The target is the C-terminal domain of a beta-galactosidase from Dorea.

Target sequence: MVSPQHGHFYAYERTLGNEKLVVACNFTNKEVPCELFEENKGEELITNYKNHVGGILQPYETRVILYK

Starting nanobody, numbered sequentially along its chain: QVQLQESGGGLVQPGGSLRLSCAASGLTDSIGTYGWFRQAPGKEREFVAMIITGGTITDYADSVKGRFTISRDNGKNTVYLQMDSLKPEDTAVYYCAASDRILFRRPKESSFSSWGQGTQVTVSS

In silico complex, binder last:
Amino acid sequence: MVSPQHGHFYAYERTLGNEKLVVACNFTNKEVPCELFEENKGEELITNYKNHVGGILQPYETRVILYK
Amino acid sequence: QVQLQESGGGLVQPGGSLRLSCAASGLTDSIGTYGWFRQAPGKEREFVAMIITGGTITDYADSVKGRFTISRDNGKNTVYLQMDSLKPEDTAVYYCAASDRILFRRPKESSFSSWGQGTQVTVSS
């Protein structure tokens, strides 16, 4: 059961062959330190921020990156 | 300001099972990743397993894949390590660890700022 008791994040990865999809969403109004992404690599498929800050997820930031 | 307390260690025969627990207290809302590490006599502490606190990402050391399962109880700030098919080489002190960061794979112990006191697991006939 998923309960919105506090601010949360969600992260997911899936590997299919040589490709890897990494998804992360920050559901809070705070920065969340995050090492899930290799910066300047992969193809960003979905993002809601124009500029990223390495090593964090900004408030409500969503990133979906495909690594080949 | 996160405190971690391990429990569930003990003596078990080869092929047996144990379930370790790690209870977290304090400022637990800031935890992004829990980990289990272990240290055998005469060896450096090594990574065993990790789980992020949101979503589905886990990782395991190669030596335990398929035998150990990390999980957590979302409502109780408790992390578990289910250890099946135990071998003598699994004998070690097992430590729970926490980081405020969302970590990805094979994280180094330096990425974790909070540590439990350890619980002994002994696998012997």

Every structure and binding outcome described here is computed, not measured.

## Mutant 1: D29Y/T53L/R101W/F104E

The predicted effect of D29Y/T53L/R101W/F104E is strongly negative. In the starting nanobody, our first template, R101 rests on target P33, and F104 on target E13 and L36. The mutant cannot be placed reliably. Putting glutamate beside the acidic E13 may cause repulsion, though any of the substitutions could be responsible.

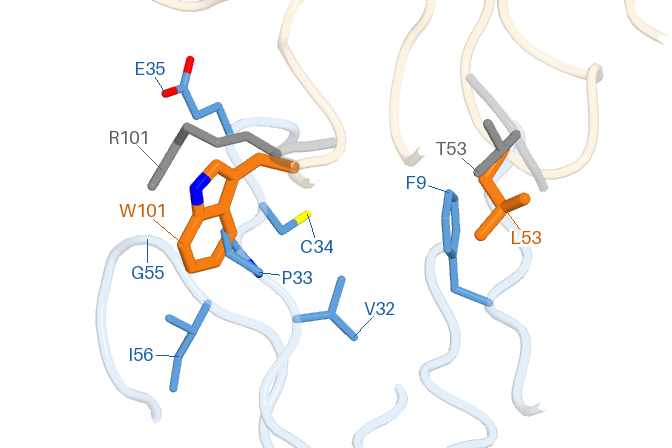
R101W and T53L, overlaid on the template's pose near target F9 and P33, with old side chains gray, new ones orange and target residues blue. The close-ups each come from a single predicted structure, whose polar contacts are dashed; the text counts only contacts that most of the models share.

## Mutant 2: G32A/I57L/D100N/L103G

G32A/I57L/D100N/L103G leaves the modelled interaction about the same, so the template stays. Binder A32 settles against target F9, and L57 reaches target E13. However, G103 only grazes target E35, and the binder's I52 and F104 lose packing. The gains and losses may cancel.

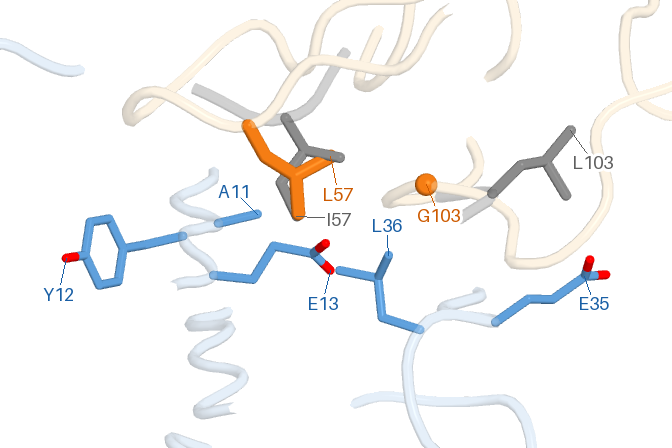
I57L and L103G beside target A11, Y12, E13, E35 and L36.

## Mutant 3: I52W/R101F/I102M/L103N

The calculation heavily disfavors I52W/R101F/I102M/L103N. Template I102 nestles among target F9, V32, C34 and L36 while its backbone hydrogen-bonds to those of P33 and E35. Binder I52 covers target F9 and A11. Reshaping these hydrophobic contacts plausibly spoils the fit, but no dependable complex emerges to confirm it.

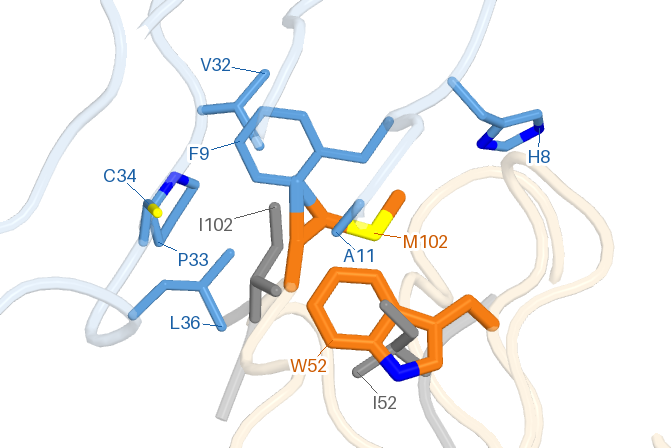
I102M and I52W among target F9, A11, V32, C34 and L36.

## Mutant 4: R101Y/F104L

With R101Y/F104L, the modelled interaction gets weaker. Both substitutions alter CDR3, the binder's third binding loop, where it meets target P33, E13 and L36. The mutant's position is uncertain, so contacts cannot tell us which change hurts.

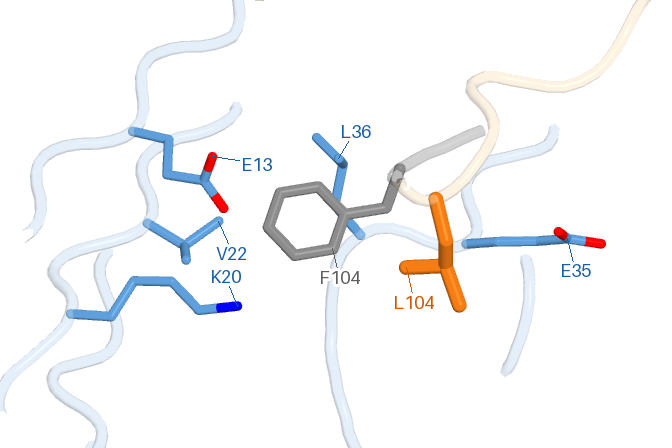
F104L near target E13, K20 and L36.

## Mutant 5: D29M/G54W

D29M/G54W is disfavored by the calculation. Template D29 has no consistent partner, whereas G54 in CDR2 hydrogen-bonds backbone to backbone with A11 on a target strand. No convincing binding mode remains, perhaps because glycine's small size and flexibility suit this close approach.

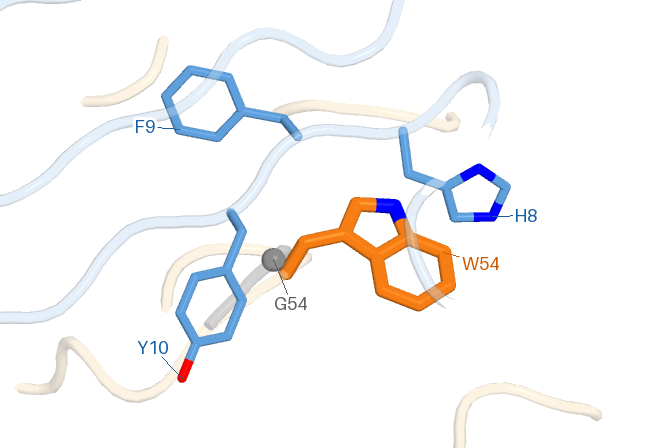
G54W beside target H8, F9 and Y10.

## Mutant 6: G54L/R101N

G54L/R101N has a large negative predicted effect. It replaces both the glycine paired with target A11 and the arginine lying on target P33, and the mutant finds no clear placement. Leucine may constrain the loop, while asparagine lacks arginine's long packing surface.

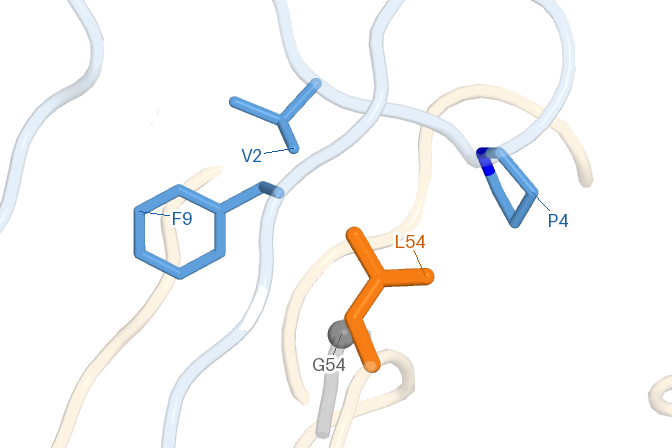
G54L near target V2, P4 and F9.

## Mutant 7: D29H/G32H/I57N/D100L

The modelled interaction gets much weaker with D29H/G32H/I57N/D100L. Of the residues replaced, only I57 is well packed, against target A11, Y12 and L36. Polar asparagine seems a poor match for that greasy patch, although there is no trustworthy mutant complex to inspect.

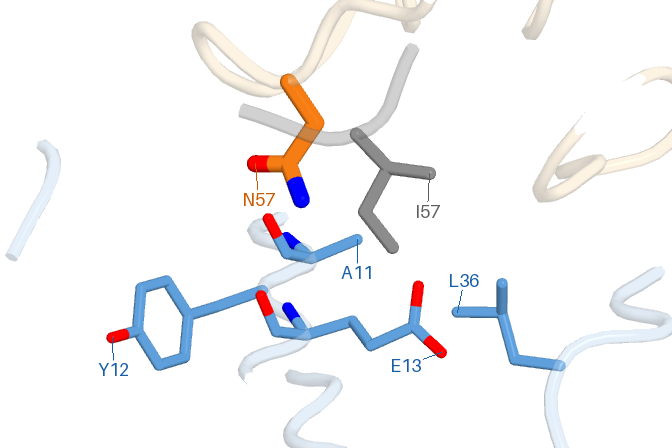
I57N beside target A11, Y12, E13 and L36.

## Mutant 8: F104Y/E109A

F104Y/E109A is strongly favored by the calculation and becomes the template. Binder Y104 preserves the ring's packing on target E13 and L36 and adds hydrogen bonds to E13 and K20. Its hydroxyl suits a spot where hydrophobic surface meets charged side chains. Binder position 109 has no stable contact before or after, making tyrosine the likelier contributor, but neither substitution is tested alone.

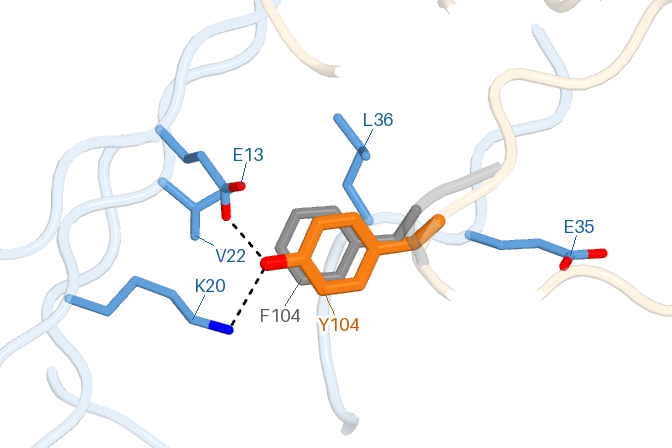
F104Y among target E13, K20 and L36.

## Mutant 9: D29H/I52T/T53E/Y104F

For D29H/I52T/T53E/Y104F, the predicted effect is sharply negative. The binder gives up the hydroxyl that reaches target E13 and K20, and shrinks its side chain against target F9 and A11. It also replaces D29, which in this template makes a backbone hydrogen bond with target H8. The resulting complex is uncertain, and the causes cannot be separated.

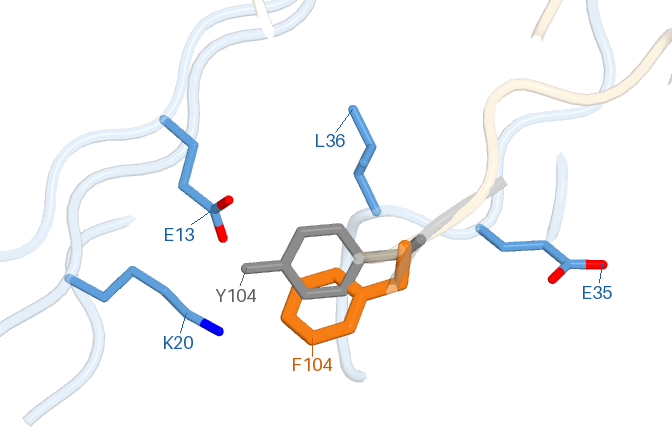
Y104F near target E13, K20 and L36.

## Mutant 10: D100N/S111K

D100N/S111K is essentially neutral in the calculation and is not kept. Binder position 100 still just brushes target P33. Unlike the original serine, K111 reaches target E35 and forms a salt bridge, whose benefit may be offset by the cost of shedding water.

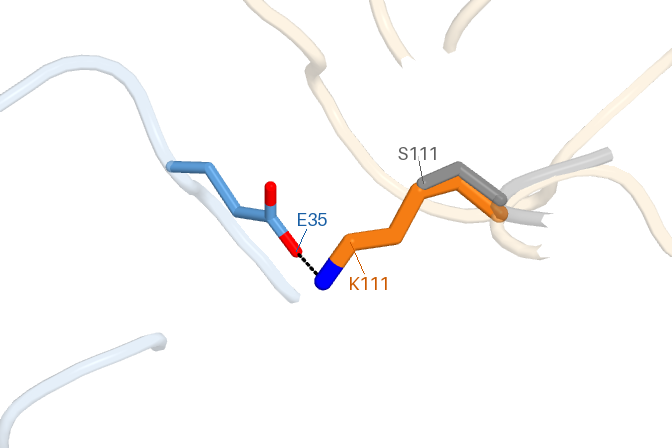
S111K beside target E35.

## Mutant 11: T56W/I57W

T56W/I57W greatly weakens the modelled interaction. Template T56 shares a backbone hydrogen bond with target A11, and I57 lies across target A11, Y12, E13 and L36. Adjacent tryptophans may be too bulky along this strand, and the prediction settles on no reliable arrangement.

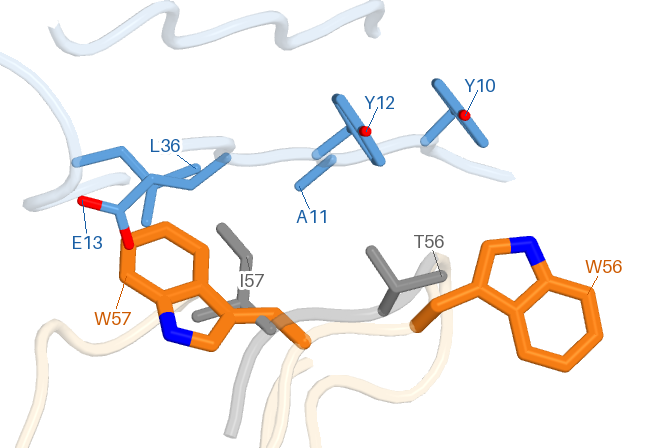
T56W and I57W near target Y10, A11, Y12, E13 and L36.

## Mutant 12: S111K/S113D

Predicted binding hardly changes with S111K/S113D, and the template is retained. Neither original serine holds on to the target. Binder K111 again pairs with target E35, while D113 stays unengaged, reinforcing the impression that this salt bridge adds little.

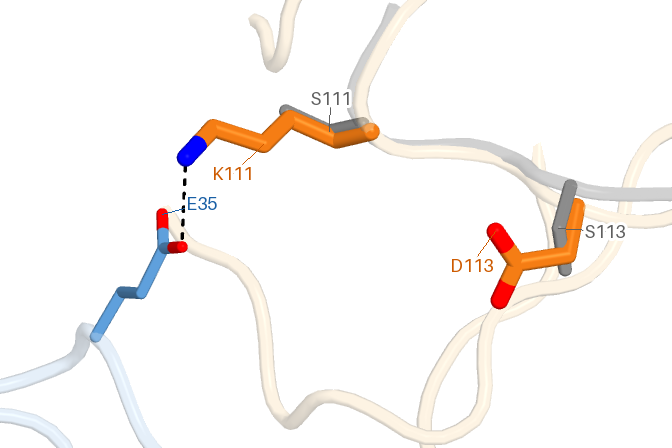
S111K and S113D with target E35.

## Mutant 13: S30L/L103K

The predicted effect of S30L/L103K is negative. Binder K103 keeps the packing on target E35 and adds a salt bridge, while L30 loses a faint touch on target H8. Binder I31 now leans on target H8, F9 and V32, as D29, I52 and I102 lose their respective contacts with them. That reshuffle may outweigh the new charge pair.

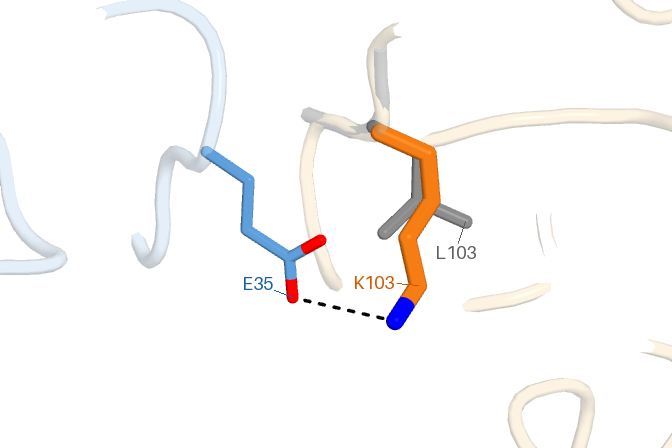
L103K beside target E35.

## Mutant 14: G32F/T53W/G54Y/L103I

G32F/T53W/G54Y/L103I is strongly disfavored by the calculation. Binder F32 presses on target F9 and V32, and Y54 on target Q5, H8 and F9, with the backbone bond to A11 intact. But I103 only skims target E35, and the binder's D29, I52 and I102 again let go of target H8, F9 and V32. The new rings appear to displace more useful contacts.

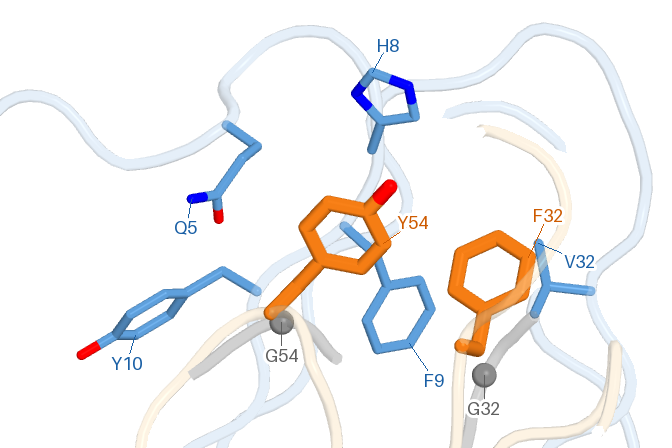
G54Y and G32F among target Q5, H8, F9 and V32.

## Mutant 15: S30R/T56P/D100L/R105H

The modelled interaction gets stronger with S30R/T56P/D100L/R105H, which becomes the template. Binder R30 hydrogen-bonds to the backbone of target E31, where serine only grazed H8. P56 trades a backbone bond with target A11 for packing on Y10 and Y12, aromatic rings that suit proline. H105 packs against and hydrogen-bonds to target E13, whereas arginine had no steady partner, and L100 stays marginal.

In exchange, binder I52 leaves target A11, I57 leaves target L36, and Y104 loses its hydrogen bond to target E13. No single substitution can be credited with the net gain.

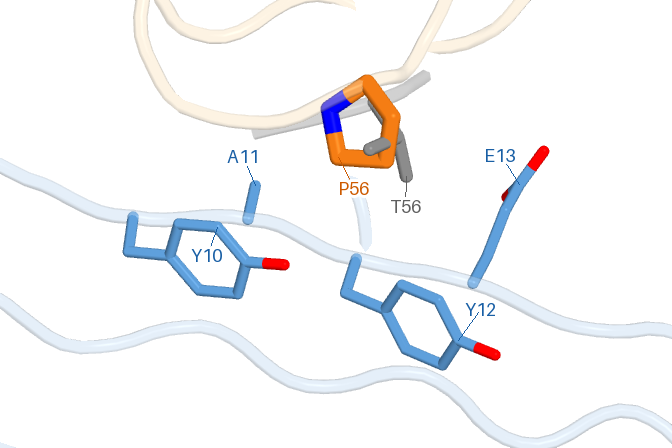
T56P beside target Y10, A11, Y12 and E13.

## Mutant 16: G54L/R101Y

G54L/R101Y has a strongly negative predicted effect. Template G54 still pairs with target A11, and R101 now supplements its packing on target P33 with a salt bridge to E35, which tyrosine cannot supply. The mutant has no well-defined placement, and either substitution could be to blame.

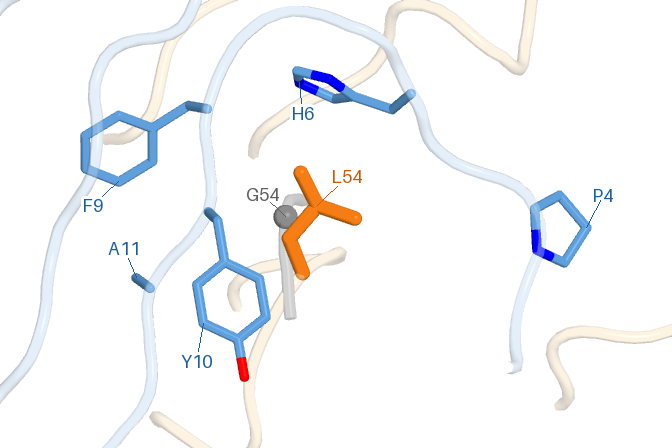
G54L near target P4, H6, F9, Y10 and A11.

## What the predictions favor

The best design is mutant 15, which carries S30R/T56P/D100L/F104Y/R105H/E109A. Its interface is confidently modelled, and the calculation favors it far above the starting nanobody.

Final sequence: QVQLQESGGGLVQPGGSLRLSCAASGLTDRIGTYGWFRQAPGKEREFVAMIITGGPITDYADSVKGRFTISRDNGKNTVYLQMDSLKPEDTAVYYCAASLRILYHRPKASSFSSWGQGTQVTVSS

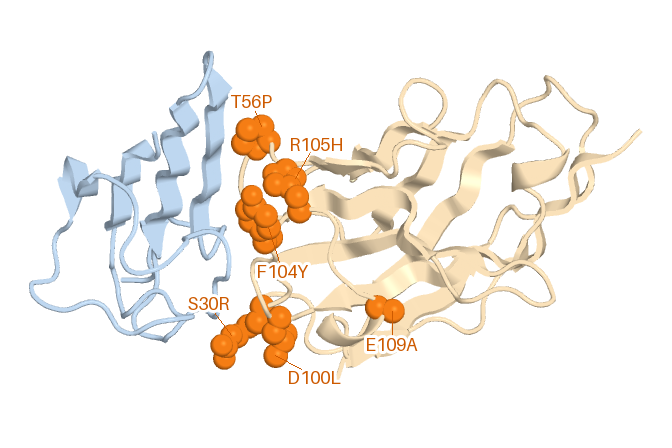
The final complex, with the target pale blue, the binder pale orange and side chains that differ from the start as orange spheres.

The predictions favor a binder that combines backbone hydrogen bonds with compact hydrophobic side chains. In CDR3, I102 sits among target F9, V32, C34 and L36, flanked by R101 and L103 along target P33 and E35. In CDR2, G54 pairs with target A11, while I52, P56 and I57 cover the target strand from F9 to E13.

Near target E13 and K20, the favored side chains are rings that can hydrogen-bond, Y104 and H105. In CDR1, D29 and R30 add hydrogen bonds to target H8 and E31.

The calculations argue against replacing binder G54 or R101, crowding CDR2 with large aromatics, or making I52 or I57 polar, though all of these were tested only in combinations. Extra lysines paired with target E35 bring no predicted gain in the mutants tried, so a new contact is best judged by what happens to the whole interface.